Antibody Fv variants against an actinomycete helix-turn-helix regulator

The Fv covered a patch of short helices and connecting loops on a helix-turn-helix transcriptional regulator from Actinomycetes. Arginines lay along one part of this surface, and serines, glycine and aliphatic residues along the other.

Target sequence: MVIFRRLLGEVLRAQRIRQGRTLRQVSADARVSLGYISEIERGQKEASSELLAALCAALDVPLSEILSEVSDAVALEEAALAMQLEDVTLDTTAMEQPLPDAGPRSGDVVASAA

Starting Fv: VH: EVQLQESGAELVRPGTSVKMSCKAAGYTFTSSEIGWVKQRPGHGLEWIGDIYPKNGKTNYNEKFKGKATLTADTSSSTAYMQLSSLTSEDSALYYCARLTDDLFGSMDYWGQGTLVTVSA VL: DIVMTQSPASLSASVGETVTITCRASENIDTELTWYQQKQGKSPQLLVYNADNLAEGVPSRFSGSGSGTQFSLKINSLQPEDFGSYYCQHNSLASITFGTGTKLEIK

Predicted starting complex, target first:
């Protein structure tokens, strides 16, 4: 499942780190509590519209740029989930091929039990 | 192991300056802020300020602006605090401590303290 | 500026007792409170961060709780090594404030 608040938090954290700033420094500039920013960055709380605006202003980054980065992150995770479903489907098809009965051989236990 | 080793005790006269050090070991010095804390007998803990060694940015308690000057030398992994225009009110134990974003700006490792005694 | 007031200022208790120390913030600070222990003649040590998270290596007999303006540090089954002073701390907009302190004396 793709979780927006987690990806938003990661994008904001990456932006802050790229600028070489600490949470305390951004907290002071945004006039937002350090704990609130920390929980937003860790995906543990939803960012209110007001909080997000304050963070973008403190980071001197347009909200549109943040949202674009989040969109890219979401797209990447959606693609990864699609590949997981493809792999499961391929594995199911492979398991439907003729598979010899697992014999009681010690060496044959090698994951061939596929 | 994270360690903060502070310089030794200082006995100084009023009106002079003193500079103490805090040498960091066991972690990447530029990854965390270093804070400074004052403790006098009968008084609790009082935050003086902090410095981020990566970029030299400082924060000061308003009470200590003009009194304390914080610097850091990344090549020696050492933070410094200079106290100027010393008075008897500056006689105290001074700690350095590492501030950590992951612990919500808590001070997770402390130096042993530098005792400053201002005596006529 | 936020003022952090601890109570009691001083407390005496016997080994094995359970004690509770409180920290009161002058305004809402959500859960952004840290507790330190300072044993006699030693540097402070981190106990609890963000109101209720134990720092690494802290015995489970310690617990923090609270939110808003009222916070508590509880010590279950008090041990002789627990005596000393306890301080709360809050970090507001890169400004740090310590509580007034509580001295715990073991009988």
């Amino acid at each position: 499942m793709v979780i927006f608040r987690r990806l938003l938090g990661e994008v904001l954290r990456a932006q802050r780190i790229r600028q070489g700033r600490t949470l305390r420094q951004v907290s002071a500039d945004a006039r937002v509590s350090l704990g609130y920013i920390s929980e937003i960055e860790r995906g543990q709380k939803e960012a209110s519209s007001e909080l997000l605006a304050a963070l973008c202003a403190a980071l001197d980054v347009p909200l549109s740029e943040i949202l674009s980065e989040v969109s890219d992150a979401v797209a990447l995770e959606e693609a990864a989930l699609a590949m997981q479903l493809e792999d499961v489907t391929l594995d199911t098809t492979a398991m439907e091929q003729p598979l010899p009965d697992a014999g009681p051989r010690s060496g044959d236990v090698v994951a061939s039990a596929a | 192991e994270v360690q903060l080793q502070e310089s030794g005790a200082e006995l100084v006269r009023p009106g002079t300056s003193v500079k103490m050090s805090c040498k960091a070991a066991g972690y990447t010095f530029t990854s965390s802020e270093i804070g400074w804390v004052k403790q006098r007998p009968g008084h609790g803990l009082e935050w003086i300020g902090d410095i981020y060694p990566k970029n030299g940015k400082t924060n000061y308690n308003e009470k200590f602006k003009g009194k304390a000057t914080l610097t850091a030398d990344t090549s020696s992994s050492t933070a410094y605090m200079q106290l100027s225009s010393l008075t008897s009110e500056d006689s105290a134990l001074y700690y350095c401590a590492r501030l950590t974003d992951d612990l919500f700006g808590s001070m997770d490792y402390w130096g042993q303290g530098t005792l400053v005694t201002v005596s006529a | 500026d936020i003022v952090m007031t601890q109570s009691p200022a001083s407390l005496s208790a016997s080994v094995g007792e359970t004690v509770t120390i409180t920290c009161r913030a002058s305004e809402n600070i959500d859960t952004e409170l840290t507790w330190y222990q300072q044993k006699q003649g030693k540097s402070p040590q981190l106990l609890v961060y963000n109101a209720d998270n134990l720092a690494e290596g802290v015995p489970s007999r310690f617990s923090g709780s609270g939110s808003g303006t009222q916070f508590s540090l509880k010590i279950n089954s008090l041990q002789p090594e627990d005596f000393g002073s306890y301080y709360c701390q809050h970090n507001s907009l890169a400004s740090i404030t310590f509580g007034t302190g509580t001295k715990l004396e073991i009988k």

Numbering is sequential along each chain, and residues not marked heavy or light belong to the target. All structures and binding outcomes were computational estimates, and none was measured. Each variant was made from, and compared with, the best design up to that point, called the baseline.

At the start, heavy E33 and heavy D50 formed salt bridges with R24, while heavy L99, light N91 and light A94 also met that arginine. Heavy D101 paired with R16, and light E32 and heavy F104 lay along the stretch from S33 to S38.

The short version for light D30V/I96A: likely much worse binding. Light D30 had made no steady target contact, and light I96 had only grazed R24. The variant could not be placed reliably on the target, so its contacts were unknown. Shrinking the isoleucine may have loosened the surroundings of R24, but the two replacements were not tested apart.

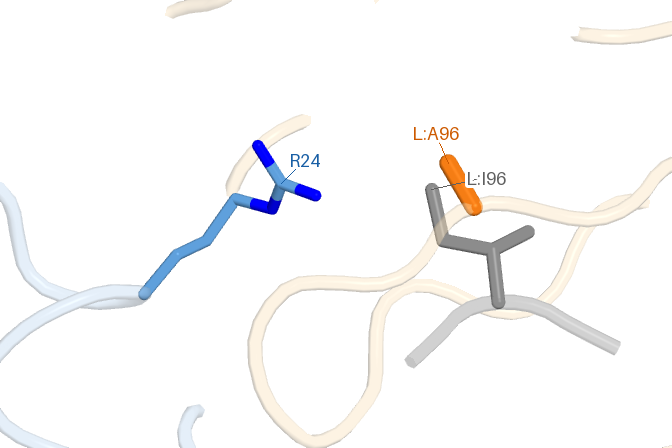
Light I96A near target R24, with the old side chain in gray, the new one in orange and the target in blue. Dashes in these pictures mark polar contacts in a single prediction; a bond that most other predictions lack is treated as absent in the text.

For the heavy D101Y variant, the predicted affinity declined sharply. The aspartate had formed a salt bridge with R16, rested against T22 and L23, and hydrogen bonded to the L23 backbone. No dependable binding position emerged with tyrosine, which lacks the charge and was probably too bulky for the site.

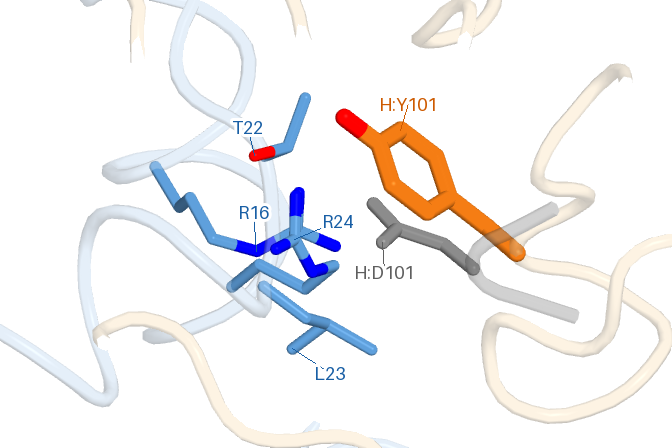
Heavy D101Y laid onto the earlier design's pose, with target R16, T22, L23 and R24.

With light E32D/S95T introduced, the modelled affinity rose. Light E32 had hydrogen bonded to S33 and the G35 backbone. The shorter aspartate lay against S33 and L34 and bonded to the backbones of both L34 and G35, while light position 95 still only brushed R24. Elsewhere, light D30 gained a hydrogen bond to S33, heavy D102 and heavy F104 reached R42, and light L93 lost V32. Exposed backbone NH groups at the start of a helix suit a carboxylate, which may explain the gain, although neither replacement was isolated. Both entered the baseline.

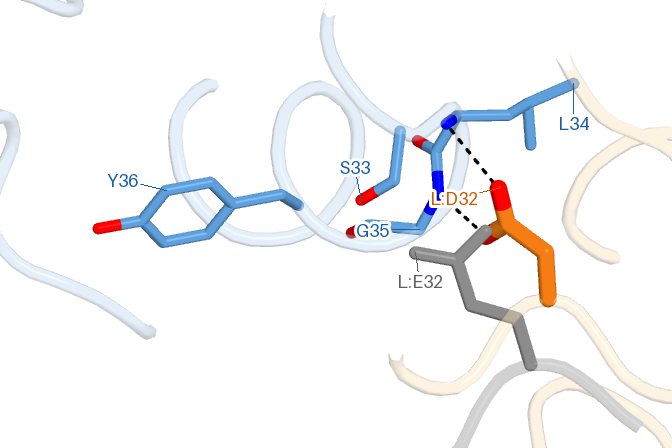
Light E32D with target S33, L34, G35 and Y36.

With heavy K54R, affinity was expected to stay put. Arginine kept the lysine's contact with G20 and added a hydrogen bond to the I17 backbone, and heavy Y52 gained contact with R21. These additions brought no evident benefit, and the lysine stayed.

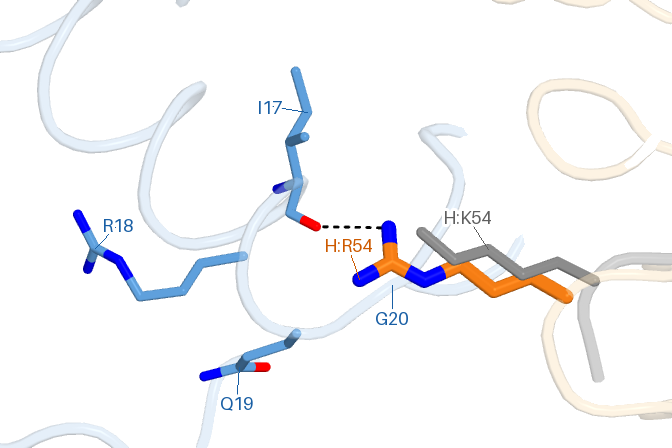
Heavy K54R beside target I17, R18, Q19 and G20.

The short version for light N91V: likely far weaker binding. In the baseline, the asparagine both touched R24 and hydrogen bonded to it. The valine variant had no trustworthy modelled complex, plausibly because a branched, nonpolar side chain could not accept that bond.

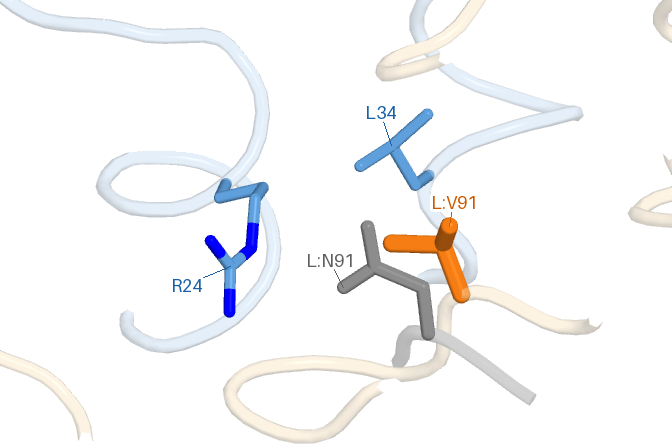
Light N91V with target R24 and L34.

For the heavy F104L variant, the computed affinity improved. Phenylalanine had touched L34, G35, S38 and R42, whereas leucine kept only S38, and the bond from the heavy D102 backbone to R42 disappeared. The thinner contacts did not explain the gain, though a smaller nonpolar side chain may have sat more easily against this helix. Leucine was carried forward.

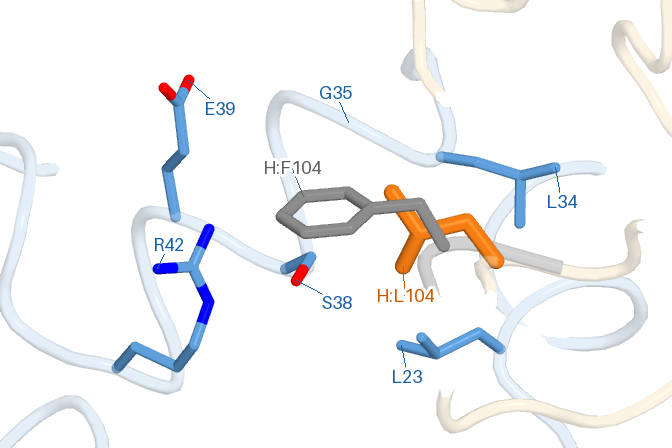
Heavy F104L among target L23, L34, G35, S38, E39 and R42.

With heavy D101N/light A94M introduced, the predicted affinity fell steeply. Asparagine preserved the contacts with T22 and L23, including the backbone hydrogen bond, but lost the R16 salt bridge. Methionine kept the bond from its own backbone to R24 and added contact with R24, Q25 and A28, and light L93 also reached A28. The missing charge was the likeliest cause, consistent with the tyrosine result, but harm from the methionine could not be excluded.

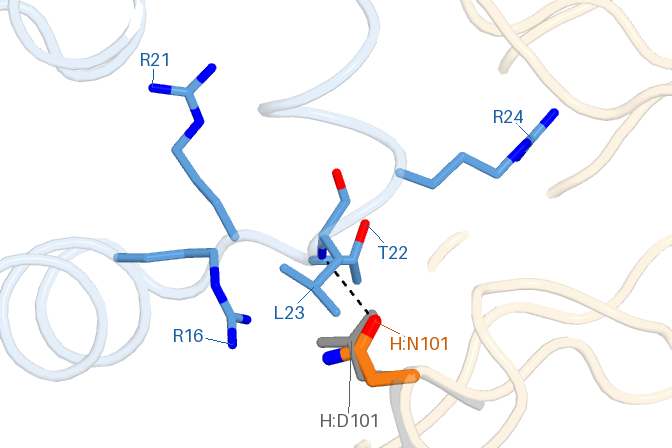
Heavy D101N with target R16, R21, T22, L23 and R24.

With heavy L104R, affinity was expected to decrease. Where leucine had simply rested on S38, arginine touched G35 and S38, hydrogen bonded to S38 and formed a salt bridge with E39. It also brought its positive charge close to R42. Heavy E33 and heavy K57 gained contact with R24 and Q25, respectively, while light D32 lost S33. Repulsion and bulk may have outweighed the new bonds, and leucine remained the best of the side chains tried here.

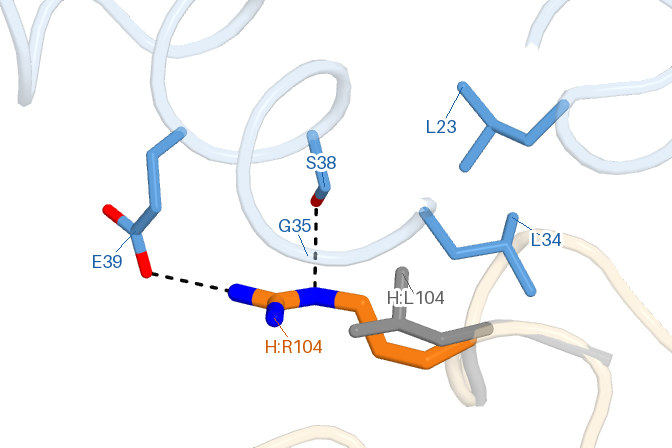
Heavy L104R with target L23, L34, G35, S38 and E39.

The short version for light S92F: likely better binding. The serine had no lasting contact with the target. Phenylalanine settled against S33, and neighbouring light L93 regained V32. The ring probably covered surface that serine was too small to reach, and it joined the baseline.

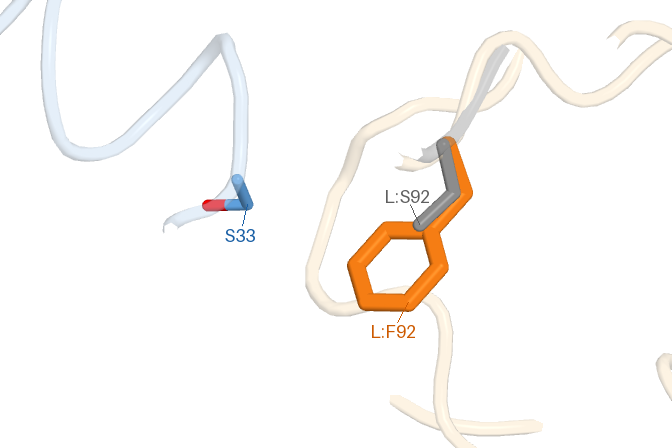
Light S92F next to target S33.

For the heavy I34M/K57L variant, the predicted affinity held steady. Neither isoleucine nor methionine at heavy 34 engaged the target consistently. Leucine at heavy 57 leaned on Q25, which the lysine had only skimmed, but this apparently added little. Neither replacement was kept.

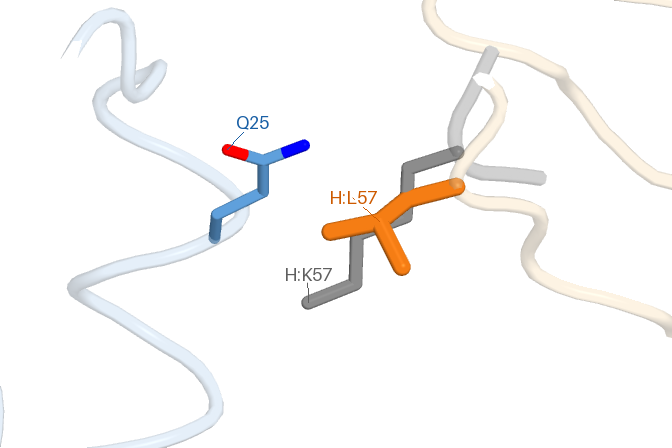
Heavy K57L beside target Q25.

With heavy D50N/G105R introduced, the computed affinity dropped severely. Heavy D50 had formed a salt bridge with R24, and heavy G105 had lain just within reach of it. The variant could not be positioned with confidence. Removing a negative charge and adding a large positive side chain beside an arginine could each have been harmful, and their effects were not separated.

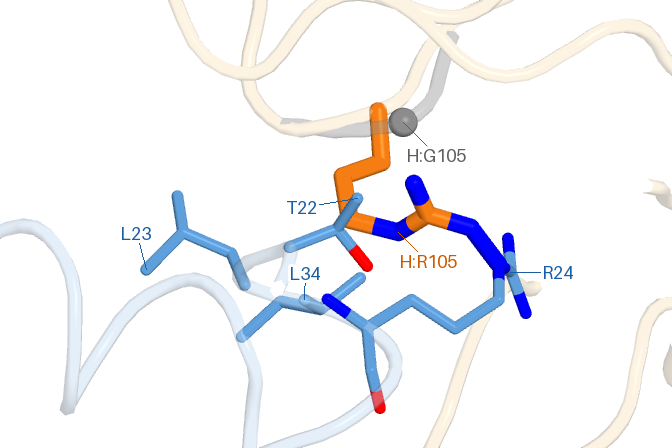
Heavy G105R with target T22, L23, R24 and L34.

When heavy K54R was tried on the newer baseline, affinity was again expected to stay level. Arginine touched G20 just as lysine had, this time without the bond to I17. The two long, basic side chains appeared interchangeable.

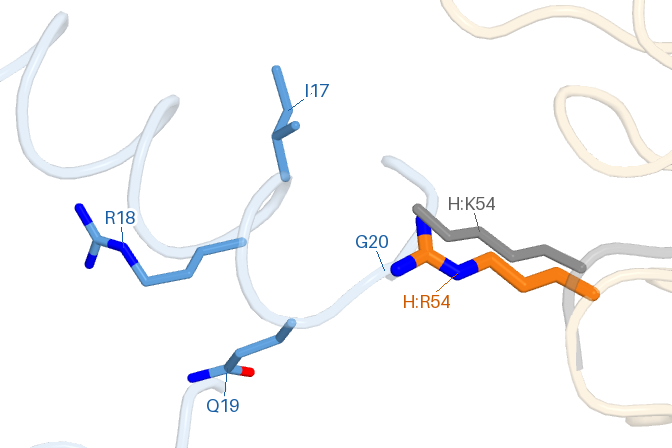
Heavy K54R near target I17, R18, Q19 and G20.

The short version for heavy T100S: likely no change in binding. Neither side chain made steady contact with the target, so the lost methyl group presumably mattered little. Heavy Y52 picked up contact with Q25 and a hydrogen bond to the G20 backbone, but the baseline stood.

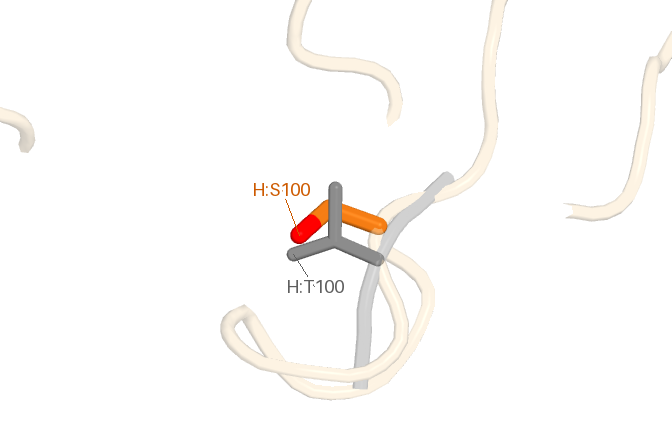
Heavy T100S, with no target residue close enough to be drawn.

For heavy K57L alone, the modelled affinity was essentially unchanged. Leucine again turned a glancing touch on Q25 into fuller contact. A nonpolar group against this polar side chain seemed to offer no advantage, and it was not adopted.

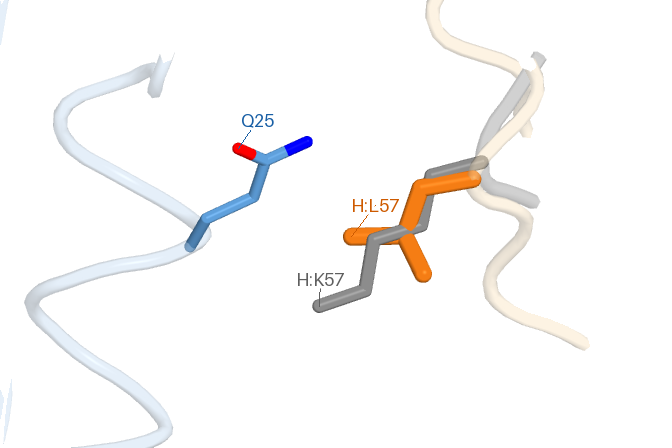
Heavy K57L with target Q25.

With heavy K54R/T100S introduced, the predicted affinity held steady. Heavy 54 stayed on G20, heavy 100 stayed clear of the target, and heavy Y52 made the same additions as with T100S alone. Replacements that were neutral separately were neutral together, and the pair was left out.

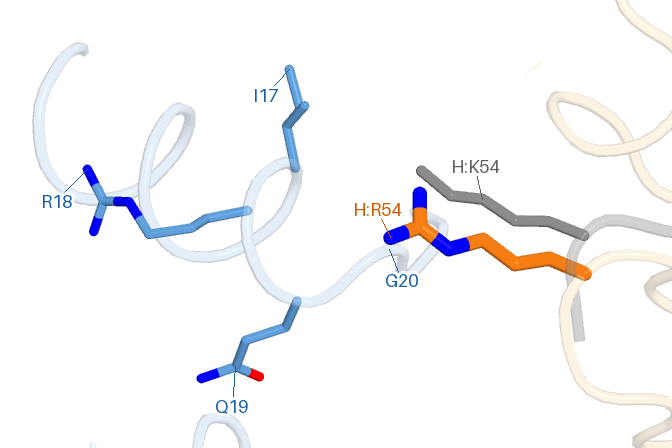
Heavy K54R alongside target I17, R18, Q19 and G20.

The best design overall carried heavy F104L and light E32D/S92F/S95T. It had a confidently modelled interface and was predicted to bind far better than the starting Fv.

Final Fv: VH: EVQLQESGAELVRPGTSVKMSCKAAGYTFTSSEIGWVKQRPGHGLEWIGDIYPKNGKTNYNEKFKGKATLTADTSSSTAYMQLSSLTSEDSALYYCARLTDDLLGSMDYWGQGTLVTVSA VL: DIVMTQSPASLSASVGETVTITCRASENIDTDLTWYQQKQGKSPQLLVYNADNLAEGVPSRFSGSGSGTQFSLKINSLQPEDFGSYYCQHNFLATITFGTGTKLEIK

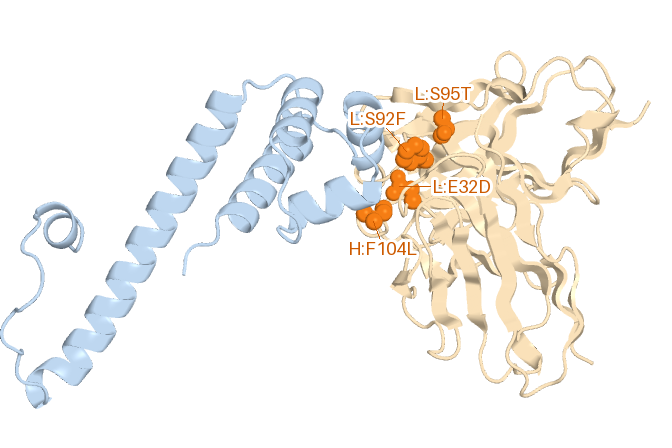
The whole final complex, with the target in pale blue, the binder in pale orange and the side chains that differ from the start as orange spheres.

The predictions favored acidic and polar partners for the target's arginines: aspartate at heavy 101 for R16, and heavy E33, heavy D50 and the amide of light N91 around R24. Along S33 to G35, they favored a short carboxylate at light 32, introduced together with light T95, and an aromatic ring at light 92. A moderate-sized nonpolar side chain at heavy 104 suited S38 best. The conservative change at heavy 54, and those tried at heavy 34, 57 and 100, made little difference.

The changes to avoid were those that removed charge or hydrogen bonding at R16 and R24, or placed a positive charge near R24 or R42, although some of this evidence came from paired replacements. Light D30V/I96A was also strongly disfavored. Extra contacts alone were a poor guide to predicted affinity.